# Editing a minibinder against a Kushneria FeoC-like regulator

The target is the FeoC-like transcriptional regulator from Kushneria.

Target sequence: MQSLDSLELAILTRLLNTGRHQRVYVKAIEFGVPDVEFTRAIRYLYKRGLIDAIWQEKATCRPLCRLFRRPCFDCCCGRITEHGLNVVMAG

Starting binder: SLKRKARRRLRRAGMSERDADREVSRAMRKMAQGKIAEYVLRLRRAKGSRRAIRALRAMTRELIDELN

Backbone model:
């Protein structure tokens, strides 16, 4: 079982305190991390099925950003899934 | 009631009535404060029988589903 890093766990616990049934708005600034780190963590949690979330990627930036790195975002609206809760509980 | 059901689950897993009552009360207090994640993080570090820990997790999941 792949462990969660501290940011990933912080996001899950933030969502867990609001329950499983409604998405809540969370921002990168709440966790004190740059957008790129927040984006990485949210995408990872989403890919693993630990959260159910929606977000808006930032608008197209200069060609370098479009060609060489993935779009970032600084907030999302999400909730912890049953699988996410099981992973947090299992440690 | 939910509280009684939770205690019964823990007792069936081998927990004493005193320990079951303590854990249910602790979890419900955290839930009421909007801080159930603190109880969940405590469970990640918990030591004890595998059966008791599984029961605590099941109890906590049920509280989250019913009250949140």
């Amino acid at each position: 079982m792949q462990s969660l890093d501290s940011l990933e766990l912080a996001i899950l616990t933030r969502l867990l305190n609001t329950g499983r049934h409604q998405r809540v708005y969370v921002k990168a600034i709440e966790f004190g991390v740059p957008d790129v780190e927040f984006t990485r963590a949210i995408r990872y949690l989403y890919k693993r099925g630990l959260i159910d979330a929606i977000w808006q990627e930032k608008a197209t930036c200069r060609p370098l950003c479009r060609l060489f790195r993935r779009p970032c975002f600084d907030c999302c609206c999400g909730r912890i899934t049953e699988h996410g809760l099981n992973v947090v509980m299992a440690g | 009631s939910l509280k009684r059901k939770a205690r019964r689950r823990l007792r069936r897993a081998g927990m004493s009535e005193r320990d079951a009552d303590r854990e249910v009360s602790r979890a419900m207090r955290k839930m009421a404060q909007g801080k159930i994640a603190e109880y969940v993080l405590r469970l990640r570090r918990a030591k004890g029988s595998r059966r008791a820990i599984r029961a605590l997790r099941a109890m906590t999941r049920e509280l989250i589903d019913e009250l949140n």

All structures and binding changes described here are computed predictions, not measurements.

1. On this prediction, L41E would make binding weaker. In the binder's third helix, L41 rests against the target's L9 and T13, whereas glutamate finds no lasting partner. The binder's V40 and R44 also lose their packing against target V88. A charged side chain probably suits this largely nonpolar patch poorly, and the starting sequence remains the working design.

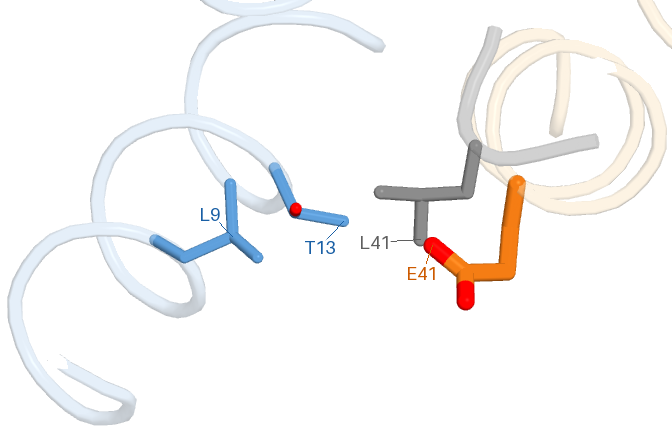
L41E, with the old side chain in gray, the new one in orange and target residues L9 and T13 in blue. These views use one predicted model apiece and draw its polar contacts as dashes; the text goes by what most predictions agree on, which may be fewer bonds.

2. Introduce I36P and what you get is a predicted improvement in binding. I36, in helix 3, touches target L16 and hydrogen-bonds through its backbone to target N17. Proline gives up that bond but lies against both residues, while the binder's V40 gains contact with target L85, and L43 with target M89. The rigid ring may help seat the helix. I36P enters the working design.

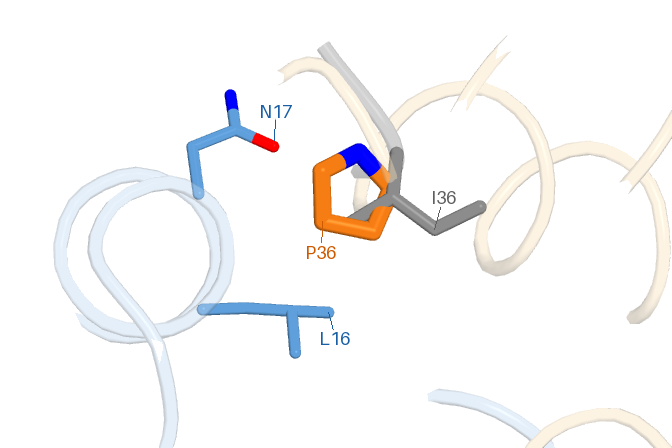
I36P beside target residues L16 and N17.

3. Predicted affinity after A37Q stands far below that of the working design. A37, in helix 3, sits against the target's T13 and L16, with its backbone bonded to N17. Glutamine still touches all three and hydrogen-bonds to N17, so the contacts alone do not explain the drop. The site may have little room for a longer side chain. Alanine stays.

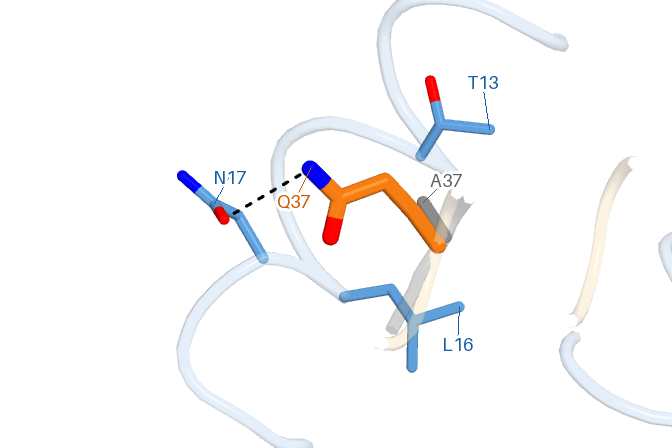
A37Q with target residues T13, L16 and N17.

4. With T60M, the binder is expected to hold the target about as tightly as the working design does. Either side chain at this helix 4 position meets target M89. The binder's R57 gains hydrogen bonds to the target backbone at M89 and A90, but helix 3 loses some packing against L85 and M89. These shifts may cancel, and the edit is not kept.

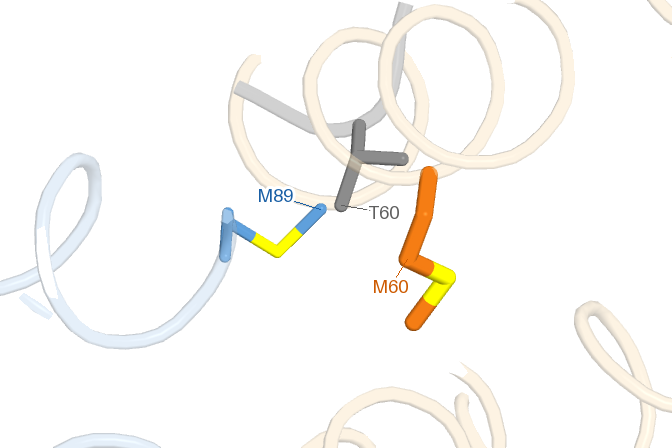
T60M next to target residue M89.

5. Under R44P, the computed affinity moves sharply downward. From helix 3, R44 reaches the target's L9, V88, M89 and G91 and hydrogen-bonds to the backbone of V88. With proline, the binder cannot be placed reliably on the target. Proline lacks arginine's reach and hydrogen-bond donors, and here it may also disturb the helix. R44 is retained.

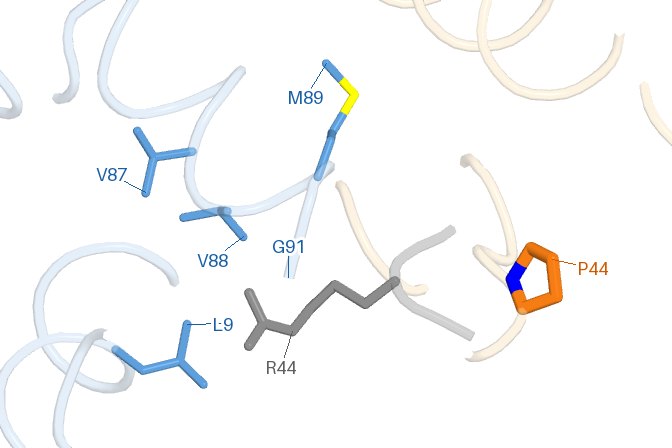
R44P, overlaid on the earlier design's pose, with target residues L9, V87, V88, M89 and G91.

6. On this prediction, R44M/N68R would make binding much weaker. The binder's N68, in the loop at its end, only grazes the target's L16, G19 and H21. The variant has no dependable bound structure, so its contacts cannot be read. Methionine is long but cannot donate arginine's hydrogen bond, which is a plausible cause, although the two edits cannot be separated here. Neither is kept.

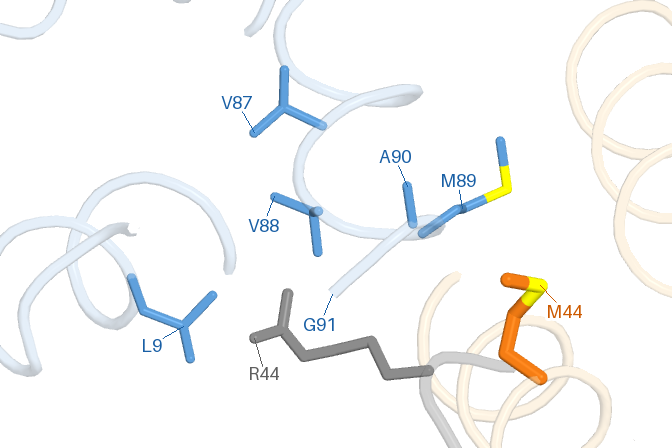
R44M, overlaid on the earlier design's pose, with target residues L9 and V87 through G91.

7. Introduce P36L/N68Q and the result is a decline in modelled binding. Leucine restores the backbone hydrogen bond to target N17 but loses proline's packing against L16 and N17. At the binder's end, Q68 bonds to the backbone of target L16 and touches G19. Meanwhile, the binder's A37 loses contact with L16, and V40 with target L85 and V88. Looser seating of helix 3 may outweigh the new bonds, and both edits are dropped.

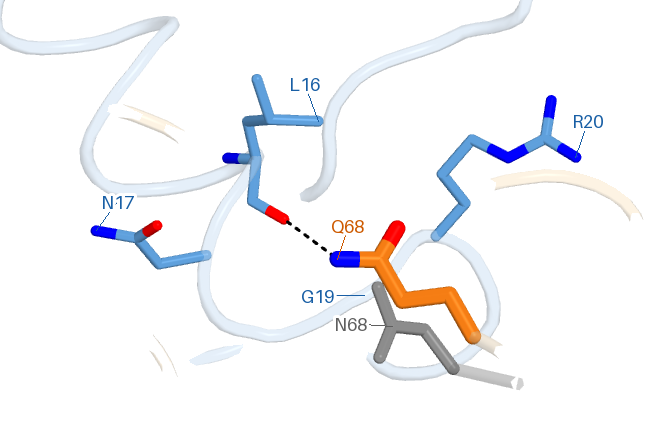
N68Q with target residues L16, N17, G19 and R20.

8. Affinity after R44T is predicted to stand far below that of the working design. Of arginine's partners, the short threonine reaches only target M89, and the bond to the V88 backbone disappears. Other helix 3 contacts go too, and a new salt bridge from binder R61 to target E82 does not make up the difference. Position 44 seems to need both length and hydrogen bonding, so arginine stays.

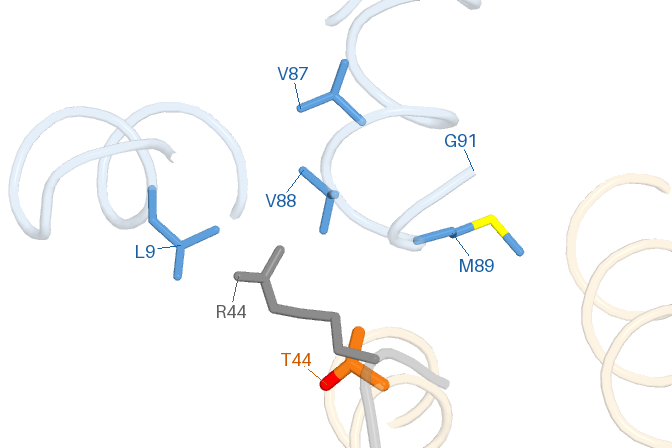
R44T with target residues L9, V87, V88, M89 and G91.

9. As for D65Y, the variant is predicted to bind much like the working design. D65, in helix 4, forms a salt bridge with target R20, and its backbone bonds to target H21. Tyrosine instead lies against R20 and directs its backbone bond there. Packing by the ring may compensate for the lost charge pair. The working design keeps aspartate.

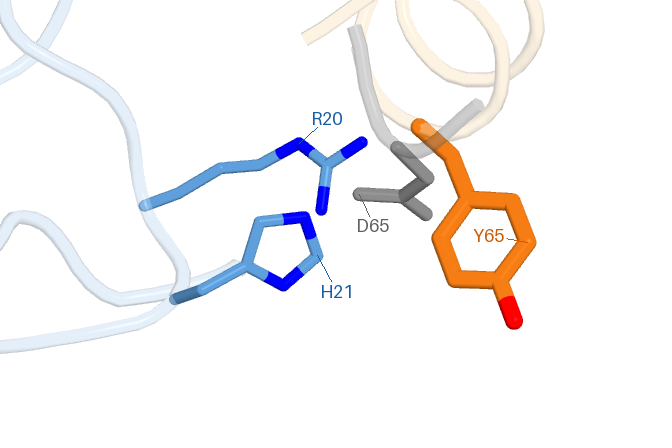
D65Y beside target residues R20 and H21.

10. Under R61M/I64V, the predicted affinity moves upward. Both positions lie in helix 4. M61 keeps arginine's contacts with the target's E82 and L85 but drops its hydrogen bond to N86, while V64 meets target L16, R20 and L85 just as isoleucine does. The binder's N68 gains a bond to the L16 backbone and contact with R20. Smaller nonpolar side chains may let the helix settle better, though neither edit can be credited alone. Both are carried forward.

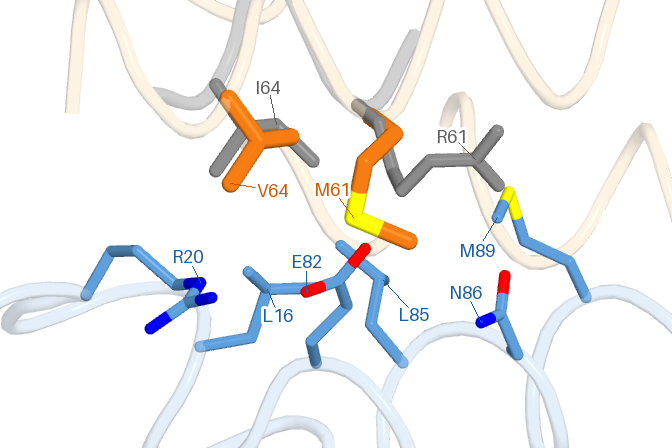
R61M/I64V with target residues L16, R20, E82, L85, N86 and M89.

11. On this prediction, L43Y would make binding far weaker. L43, in helix 3, leans on target M89, which tyrosine only brushes. The binder's R44 also loses its packing against M89, and N68 loses its newly gained contacts. The larger, stiffer ring probably fits less well than leucine and shifts the interface. Leucine remains.

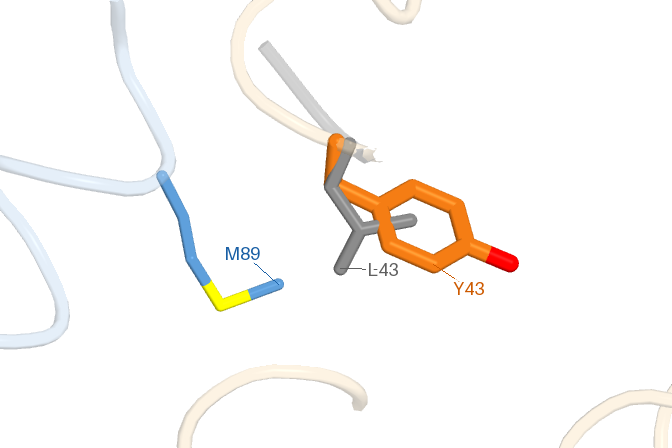
L43Y next to target residue M89.

12. Introduce R44F and you get a steep decline in predicted binding. No trustworthy arrangement of the complex emerges. Phenylalanine offers ample nonpolar surface, but its ring cannot make arginine's hydrogen bond to the backbone of target V88. Together with the proline and threonine variants, this suggests that the site depends on a long, flexible side chain with a polar tip. The edit is discarded.

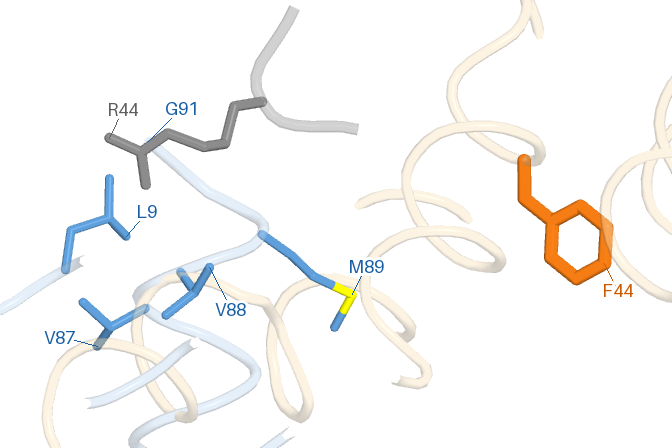
R44F, overlaid on the earlier design's pose, with target residues L9, V87, V88, M89 and G91.

13. Computed affinity after V40A stands above that of the working design. V40, in helix 3, presses against the target's L16, L85, V88 and M89, which alanine touches only lightly. Its neighbours gain, however: binder L41 reaches target V88, and R44 adds a hydrogen bond to the backbone of target V87 and a backbone-to-backbone bond with M89. Removing bulk may let the helix approach more closely, apparently outweighing the contacts lost between R44 and target L9 and at binder N68. V40A joins the working design.

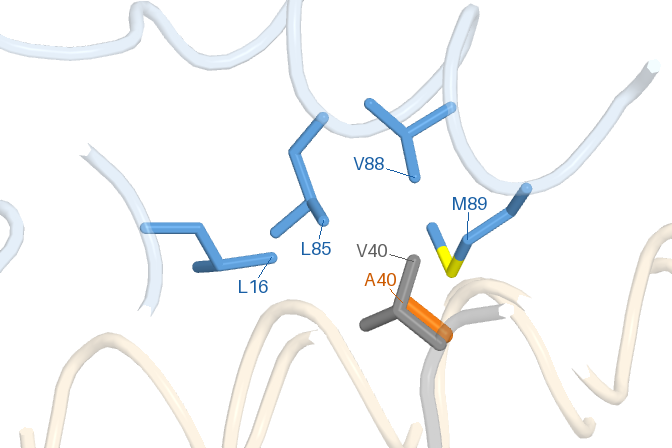
V40A among target residues L16, L85, V88 and M89.

14. With A40Y/T60V, the binder is expected to hold the target far more loosely. Both positions face target M89 in the working design, but the variant's placement is too uncertain to give new contacts. Tyrosine may overfill a site where alanine outperforms valine, while T60V removes a hydroxyl group with little change in size. Their effects are not isolated, and neither edit is adopted.

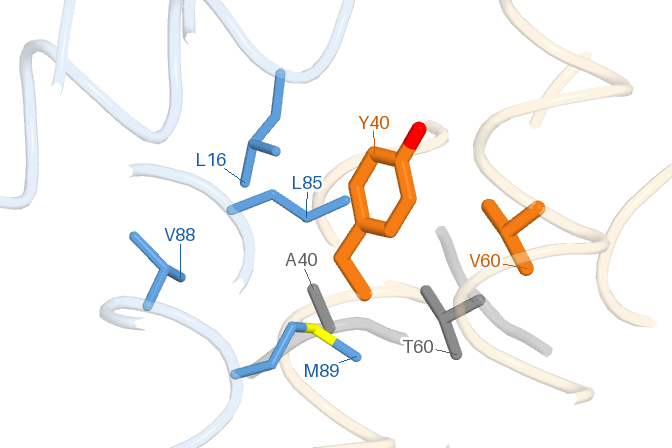
A40Y/T60V with target residues L16, L85, V88 and M89.

15. Under A37H, the modelled affinity falls a long way. Histidine touches the target's T13, L16 and N17, but alanine's backbone hydrogen bond to N17 is gone. Added contacts from binder A40 to target M89 and from N68 to target G19 do not rescue it. As with glutamine, extra bulk may keep the binder's backbone from its preferred position. A37 stays.

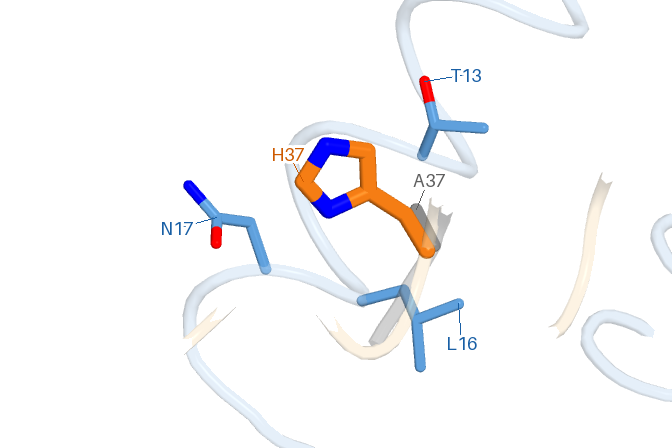
A37H beside target residues T13, L16 and N17.

16. On this prediction, A37K/D65H would make binding much weaker. No reliable bound structure is found, so the explanation rests on the old contacts. Lysine puts a long, charged side chain where alanine nestles against target T13 and L16, and histidine removes the negative charge paired with target R20. Earlier variants make position 37 the likelier cause, but this pair cannot settle that. Both edits are rejected.

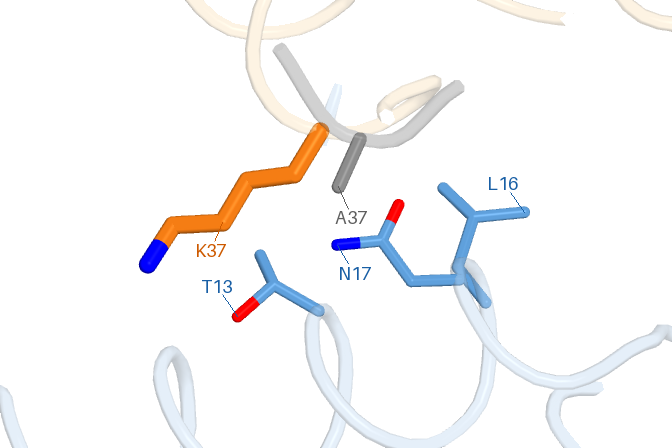
A37K, overlaid on the earlier design's pose, with target residues T13, L16 and N17.

The best design overall carries I36P/V40A/R61M/I64V. Its interface is modelled with confidence, and it is predicted to bind far better than the starting design.

Final binder: SLKRKARRRLRRAGMSERDADREVSRAMRKMAQGKPAEYALRLRRAKGSRRAIRALRAMTMELVDELN

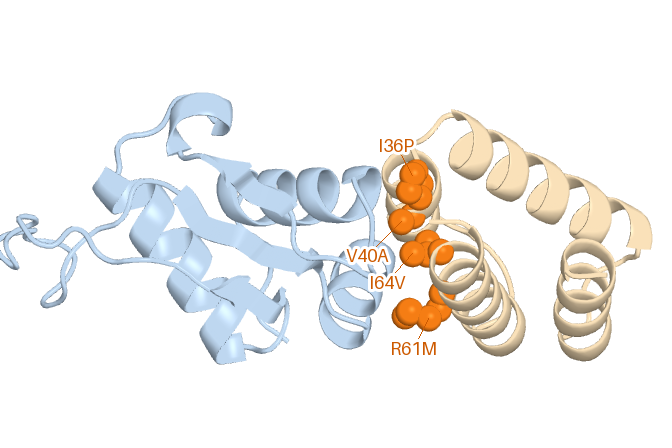
The final complex, with the target in pale blue, the binder in pale orange and the side chains changed by I36P/V40A/R61M/I64V as orange spheres.

For this target, the predictions favor a binder whose helices 3 and 4 fit closely over the mostly nonpolar surface of target L9, T13, L16, L85, V88 and M89. On helix 3, they favor arginine at 44 to bond with the target's backbone near its C-terminus, leucines at 41 and 43 for nonpolar packing, proline at 36, and small alanines at 37 and 40. On helix 4, they favor methionine at 61 and valine at 64, tested only as a pair, with the binder's R57 and T60 covering target M89. There is some latitude at 60, which accepts methionine, and at 65, where either aspartate or tyrosine can engage target R20.

The predictions argue against replacing the binder's R44, enlarging A37, placing a negative charge at 41, or putting a bulky ring at 43 and probably at 40. More contact from one side chain need not mean better predicted binding, and a smaller residue can be preferable when it lets its neighbours reach the target.